Changing a nanobody against Deinococcus bis(5'-nucleosyl)-tetraphosphatase

The target is the symmetrical bis(5'-nucleosyl)-tetraphosphatase from Deinococcus: MVKPRRFEHVLRVAELARDIALAGGLDAERAYLAGILHDVARDLPDHELLRLAPPECDIDSAHPLALHGRAGRTLLEHWGVTDRIILEAVEDHTTGPRAGNPVSACVYIADVSEPGRGVNDDIRALALTDLNAALSRAITSKVIYLQGRHIQVHPRTLQTYRTLQP

The starting nanobody, numbered sequentially along the chain, is: QVQLQESGGGLVQAGGSLRLSCAASGSFWNMIGMGWYRQAPGKQRELVAAIFGNGEIGYANSVKGRFTISRDNAANTVYLQMNSLKPEDTAVYYCNVIALGGGGELELYWGQGTQVTVSS

In silico complex, binder last:
């Protein structure tokens, strides 16, 4: 169950993801829906996150909140959702979109840049004109930030990073 | 197929109140969420309020404390009580619904809109 302040974040993400998709001629309806659903597992206790999304790496075991994208996908599948584009967007919103799913990219960018975050206004603006450039900037910035703090980058984030390299 | 019928719009003086209704009809088995959006002339559509299936409620900052969203599950109807109305609340108000279909597809439905005009 999502807390009230988290729900207002979710609504802002859904609206921004829709706007980014519209600007890019992408599936705005799916972007809105995926944004609404992206955090369904966010407030679950650690033991529920681990049950729904068994660790794939040491980072997942040490920081179970990293799992709420994968746990969210599991919850949606249990509810009966079958839309692969939306399921992937929810799953990948924590670590980065996979290639071939621009809806997931819209949700990822919206999550990190929605107006309530108070940061990443430049990434938000760029996404409205060039989603791929915005994604590359966001993922590169995340990798540089984590490495500069001596924090291991999640393997899935590294995979997204590699797909964005020239 | 789901149809949404908004009602309750109209002309009201500043400081007044209106209550919008959005009734859902058709084959509607599992509503994930319902909401109200508005669009003023020359502006982009904006979120006003939403209520999710788990009871979570969110409001735009511009309407907090003045507007209240509620739902009647038996009637498949969502309401927006609008108090202390201001001229800047003038817009067409749209309801929407997110539903889960029998085949597992998520579906987004929009109403036709109802005009709210707040005179100074």
């Amino acid at each position: 169950m999502v807390k009230p302040r988290r729900f207002e974040h979710v609504l802002r993400v859904a609206e921004l993801a829709r706007d980014i998709a519209l600007a890019g001629g992408l599936d705005a309806e799916r972007a809105y829906l995926a944004g609404i659903l992206h955090d369904v597992a966010r407030d679950l206790p650690d033991h529920e996150l681990l049950r729904l999304a068994p660790p794939e790496c040491d980072i997942d075991s040490a920081h179970p909140l990293a799992l709420h994208g994968r746990a969210g996908r599991t919850l949606l599948e249990h509810w009966g959702v079958t839309d692969r584009i939306i399921l992937e967007a929810v799953e990948d919103h924590t670590t980065g979109p996979r290639a071939g799913n621009p809806v997931s990219a819209c949700v990822y960018i919206a999550d990190v840049s929605e107006p309530g975050r108070g940061v990443n206004d430049d990434i938000r603006a760029l996404a409205l004109t060039d989603l791929n450039a915005a994604l590359s900037r966001a993922i590169t910035s995340k990798v540089i930030y984590l490495q500069g703090r001596h924090i291991q980058v999640h393997p899935r984030t590294l995979q997204t990073y590699r797909t964005l390299q020239p | 197929q789901v149809q949404l019928q908004e009602s309750g719009g109209g002309l009201v003086q500043a400081g007044g109140s209106l209550r919008l209704s959005c009734a859902a009809s058709g084959s509607f088995w599992n509503m994930i969420g319902m909401g109200w959006y508005r669009q003023a002339p020359g502006k982009q559509r904006e979120l006003v309020a939403a209520i999710f299936g788990n009871g979570e409620i969110g409001y735009a900052n511009s309407v907090k404390g003045r507007f209240t969203i509620s739902r009647d599950n038996a009637a498949n109807t969502v309401y927006l009580q609008m108090n202390s109305l201001k001229p800047e609340d003038t817009a067409v108000y749209y309801c929407n619904v997110i539903a889960l279909g029998g085949g597992g597809e998520l579906e987004l439905y929009w109403g036709q809109g109802t005009q709210v005009t707040v005179s100074s």

Every structure and outcome here is a computer prediction of the interface, and none is a lab measurement.

The first candidate makes the changes G53K and E56R in the binder's CDR2. G53 has no lasting contact, while E56 rests on target V2. Set against the starting design, its predicted affinity comes out ahead. K53 lies against target W79, as binder N54 now does too, and R56 hydrogen bonds to the backbone of target V40. Lysine's long carbon chain can cover a tryptophan ring, and arginine plausibly suits the area around target D39 and D43 better than another acid. Either could explain the gain, and both go into the working design.

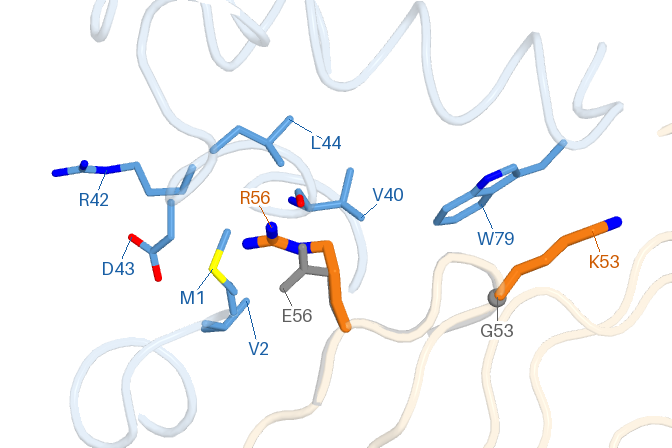
E56R and G53K near target V2, V40, D43 and W79, with the old binder overlaid on the new pose, old side chains gray, new ones orange and target residues blue. In every panel, a dashed line is a polar contact in that particular model; the description keeps to bonds found in a majority of the models.

Next come R56V and G58S in CDR2, with I98V in CDR3. R56 holds the target V40 backbone, G58 grazes target V2 and F7, and I98 sits on target L33. Summed up briefly, the prediction is much worse. No reliable binding pose emerges, so there are no new contacts to read. Valine cannot make arginine's side-chain hydrogen bond, which may matter, but any of the changes could be responsible. None is kept.

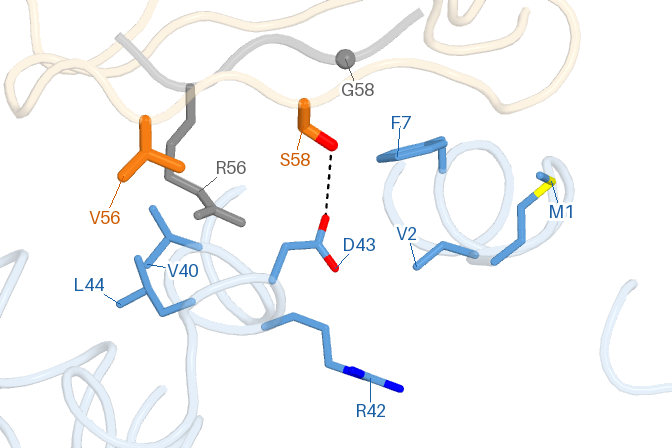
R56V and G58S, shown with target V2, F7, V40 and D43.

Another candidate combines R56Y and I57L with L108Y in CDR3. R56 again starts on the target V40 backbone, I57 brushes target M1 and V2, and L108 lies on target Y32 and L33. Following these changes, modelled binding is sharply reduced. Y56 bonds instead to the backbone of target M1 and leans on M1, V40 and L44. L57 skims target V2, and Y108 adds target E29 to the old contacts. The added packing does not explain such a drop, though the lost V40 bond may contribute. The working design stands.

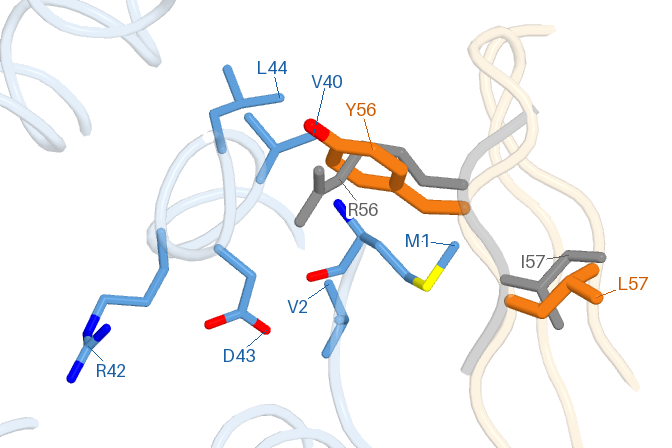
R56Y and I57L beside target M1, V2, V40 and L44.

I32Y in CDR1 is paired with I57W. Binder I32 sits against target L37 and W79, and I57 has only its light touch on target M1 and V2. Versus the working design, this one is predicted to bind far worse. Y32 keeps the same partners and W57 settles onto M1 and V2, but framework L47 loses target F7, and framework N61 and K64 lose target P4. My inference is that the larger rings nudge the framework away from the target. Both are dropped.

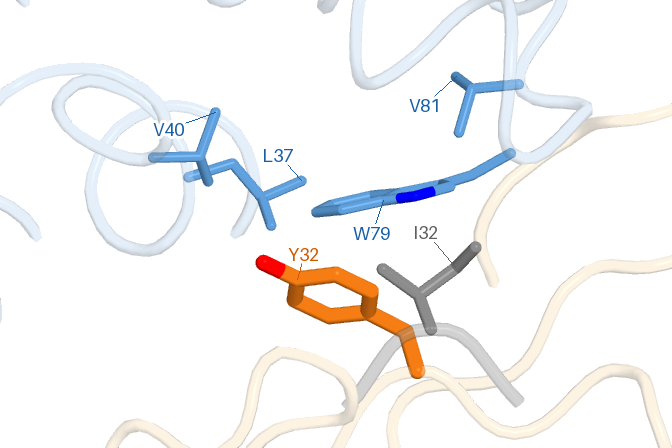
I32Y with target L37, V40, W79 and V81.

N54S and R56Y alter the CDR2 residues that meet target W79 and the V40 backbone, respectively. One would expect this candidate to bind more weakly than the working design. S54 still reaches W79, while Y56 lies on target M1, V2 and F7 without a hydrogen bond. Trading a polar anchor for ring packing looks like a poor exchange, although the serine may share the blame. Neither carries forward.

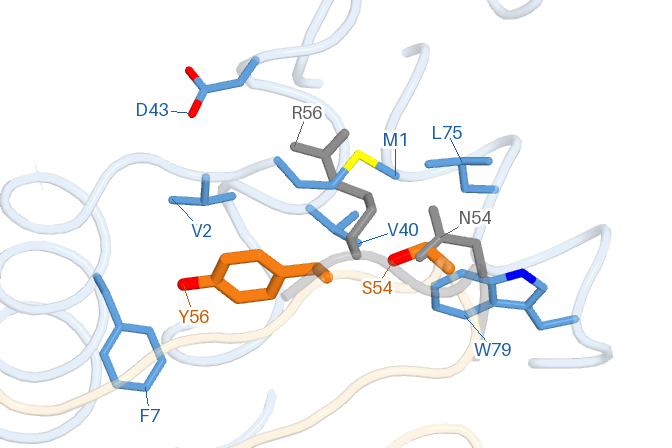
R56Y and N54S among target M1, V2, F7, V40 and W79.

R56G and I57L are then tried with L106N in CDR3. Besides the V40 bond of R56 and the faint M1 and V2 contacts of I57, this involves L106, which nestles against target V81 and I86. The thing to know about this set is that it greatly weakens the predicted interaction. The binder finds no dependable pose. Removing the arginine side chain and putting a polar amide on a greasy patch are both plausible causes, and the set is discarded.

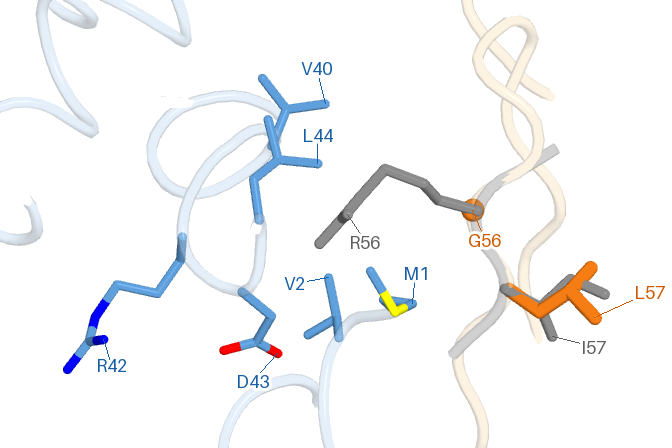
R56G and I57L, overlaid on the earlier design's pose, near target M1, V2, V40 and D43.

The next candidate has N54R and I57L, where N54 rests on target W79 and I57 skims target M1 and V2. Its computed affinity falls behind the working design's. R54 hardly reaches W79, L57 just brushes target F7, and binder N61 and K64 let go of target P4. The long arginine may fit less neatly than asparagine, but the leucine's effect cannot be separated out. The working design is unchanged.

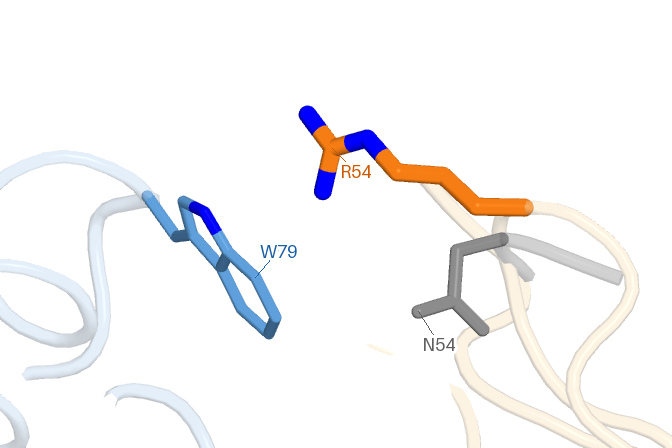
N54R beside target W79, with the old binder overlaid on the new pose.

I57L now comes with G104F in CDR3. I57 is only lightly engaged, whereas G104 makes a backbone-to-backbone hydrogen bond with target T82. In a word, the prediction is worse. Neither new residue keeps a stable contact, and neighboring G103 also loses its bond to T82. Glycine allows backbone shapes that other residues resist, so phenylalanine probably disturbs the turn that meets T82. This pair is set aside.

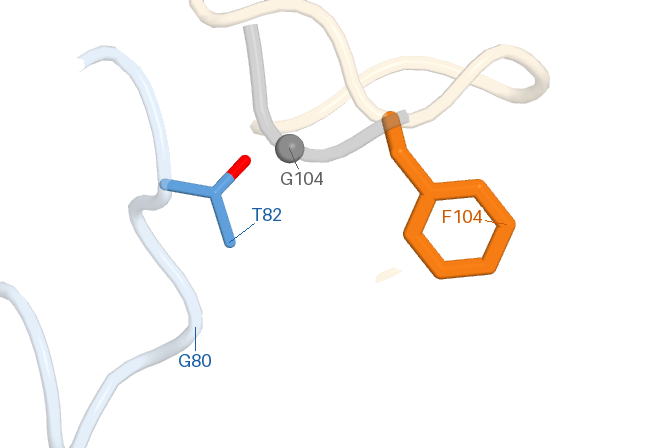
G104F with target G80 and T82.

I32F is combined with A50M and Y59L in CDR2. Binder I32 touches target L37 and W79, A50 sits on target F7, and Y59 grazes target P4 and F7. With these changes, predicted binding drops steeply. F32 contacts target L76, W79 and V81 but leaves L37, M50 stays on F7, and L59 only brushes it. Both aromatics tried at binder position 32 belong to much weaker candidates, hinting that isoleucine fits better, though neither was tested alone. Nothing is retained.

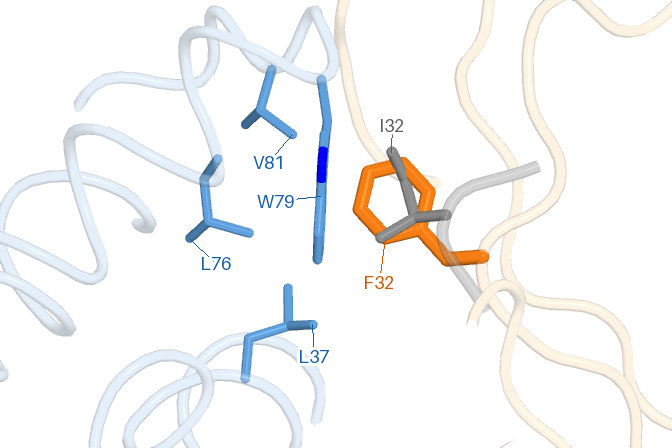
I32F among target L37, L76, W79 and V81.

N30R and G33Y change CDR1 residues that have no consistent contact with the target. Compared with the working design, this candidate is modelled to bind better. R30 hydrogen bonds to the backbone of target W79, and Y33 lies on target I36. Binder F52 also gains target V40, and framework R45 forms a salt bridge with target E15. Idle positions seem to have become useful, one reaching an available backbone group and the other covering hydrophobic helix surface. Both join the working design.

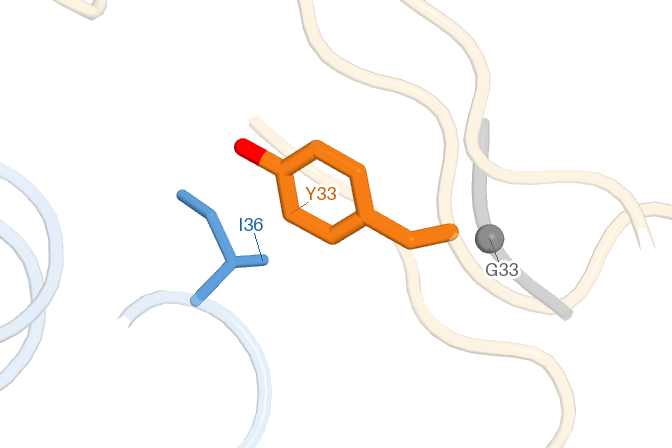
G33Y beside target I36.

K53L and N54Y replace neighboring CDR2 residues that both rest on target W79. One would expect weaker binding from this candidate than from the working design. L53 and Y54 still contact W79, and binder R56 bonds to the target V40 backbone, so the contacts do not explain the loss. Perhaps this edge of the site prefers polar tips to extra hydrophobic bulk. K53 and N54 stay.

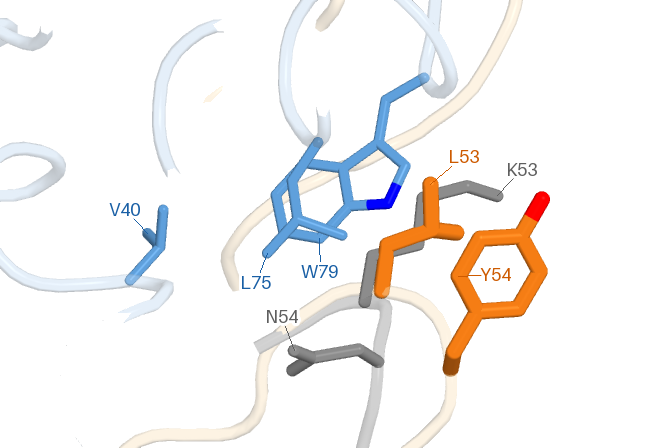
N54Y and K53L near target V40, L75 and W79.

Y33Q and I98V act on the same target helix, where binder Y33 covers I36 and binder I98 covers L33 and I36. Together they weaken the predicted interaction. Q33 scarcely touches I36, V98 keeps only L33, and the salt bridge from binder R45 disappears. Both changes pull hydrophobic surface away from target I36, which is the likely cost. The working design keeps Y33 and I98.

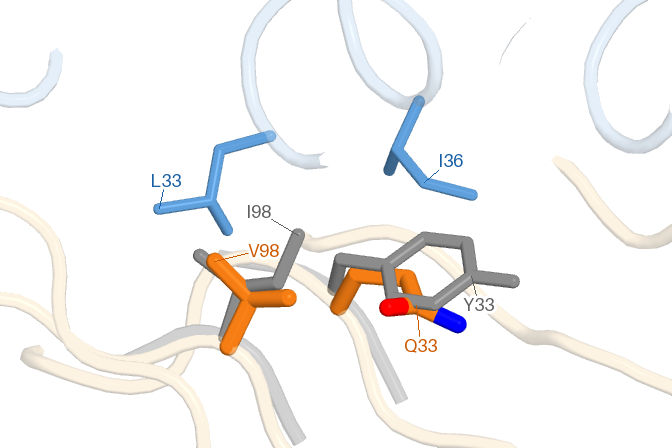
I98V and Y33Q with target L33 and I36.

F52G and Y59F follow in CDR2. F52 presses against target L37 and V40, while Y59 brushes target F7. The modelled affinity comes out behind the working design's. The binder shifts, leaving G52 grazing F7 and the F59 backbone bonded to target E8. Binder Y33 and Y37 find new hydrogen bonds, but binder Y37 leaves target L11, L47 leaves F7, and N54 leaves W79. The ring at 52 probably helps seat the whole binder, and these changes are not adopted.

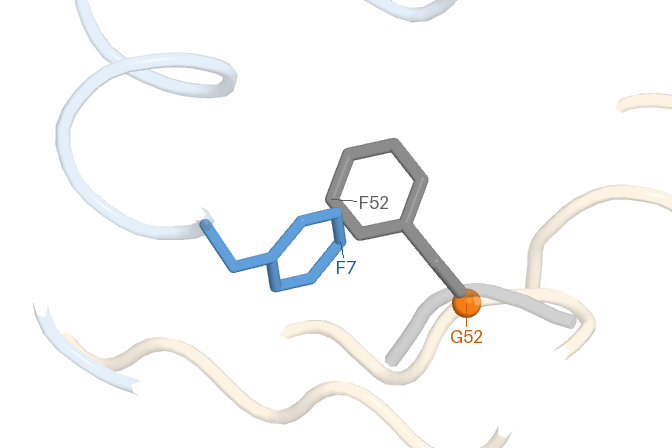
F52G near target F7, with the old binder overlaid on the new pose.

Next are R56Q and I57T. In the current working design, R56 bonds to the backbone of target D39 and forms a salt bridge with D43, while I57 has no persistent contact. The one-word prediction is neutral. Q56 hydrogen bonds to the target V40 backbone, and T57 lightly touches target V2. This suggests that a long hydrogen bond donor can serve at 56 without a positive charge, unless the threonine is masking a loss. The working design remains as it is.

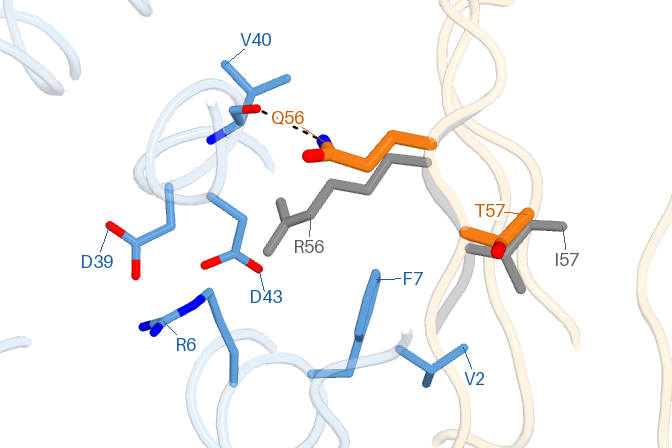
R56Q and I57T with target V2, D39, V40 and D43.

F52Y is paired with E107S in CDR3. F52 lies on target L37 and V40, and E107 makes no regular contact. Following these changes, predicted binding is enhanced. Y52 stays on L37 and adds a hydrogen bond to the backbone of target I36. S107 just grazes target E29, and the binder R45 salt bridge is lost. Tyrosine plausibly helps by keeping the ring and adding a polar anchor, while removing an acid near E29 may ease repulsion. Both are carried forward.

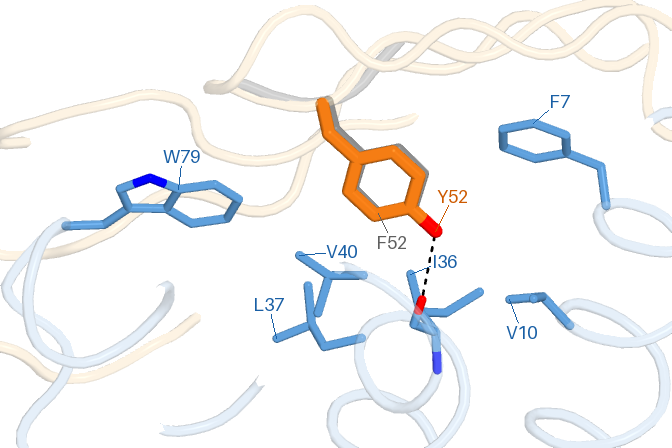
F52Y among target F7, I36, L37 and V40.

W29L in CDR1 comes with K53R and I57A. W29 rests on target G80, K53 rests on target W79, and I57 has no stable partner. Versus the working design, this candidate is predicted to bind better. L29 makes no lasting contact, R53 stays on W79, and A57 forms a backbone-to-backbone hydrogen bond with target V2. Binder I32 loses target L37, and L108 loses target L33. A small side chain at 57 may let the backbones approach, consistent with the poor showing of candidates carrying leucine or tryptophan there, though the credit cannot be divided. All three changes are kept.

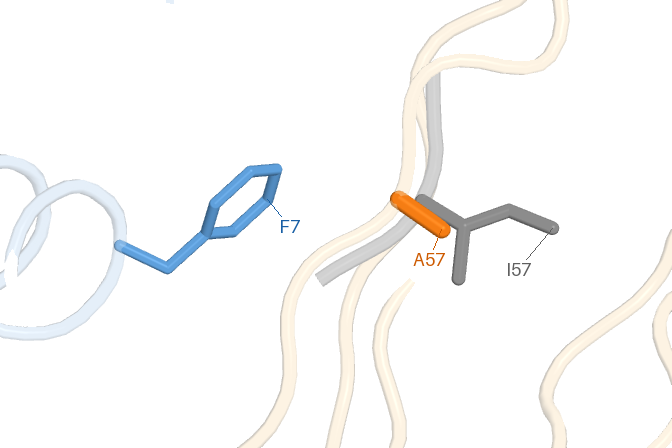
I57A, shown with target F7.

That candidate is the best overall, predicted to bind far better than the start and with a confidently modelled interface. It carries W29L, N30R, G33Y, F52Y, G53R, E56R, I57A and E107S: QVQLQESGGGLVQAGGSLRLSCAASGSFLRMIYMGWYRQAPGKQRELVAAIYRNGRAGYANSVKGRFTISRDNAANTVYLQMNSLKPEDTAVYYCNVIALGGGGELSLYWGQGTQVTVSS

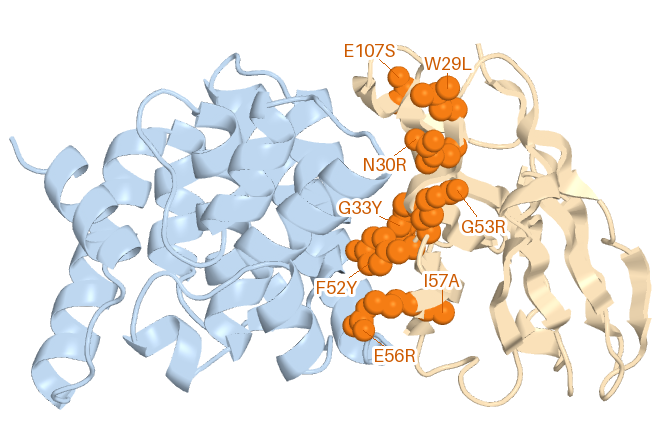
The whole final complex, with the target pale blue, the binder pale orange and side chains that differ from the start as orange spheres.

For this target, the predictions favor hydrophobic cover over the helical surface formed by its F7, L33, I36, L37 and V40. The binder supplies that with tyrosines at 33 and 52 and isoleucine at 98, while framework Y37 and L47 cover target L11 and F7. Target W79 is best met by isoleucine at 32, a long basic residue at 53 and asparagine at 54, and the patch at target V81 and I86 by leucine at 106.

The predictions also favor hydrogen bonds to the target's backbone. Binder R30 reaches W79, Y52 reaches I36, and a long donor at 56, arginine or possibly glutamine, reaches the stretch from D39 to R42. A small residue at 57 pairs with target V2, and glycines at 103 and 104 hold target T82.

They disfavor aromatics at binder positions 32, 56 and 104, leucine or tryptophan at 57, and smaller or less hydrophobic replacements at 33, 52, 98 and 106. Since every candidate combines changes, these preferences are inferred from patterns, and any single one remains uncertain.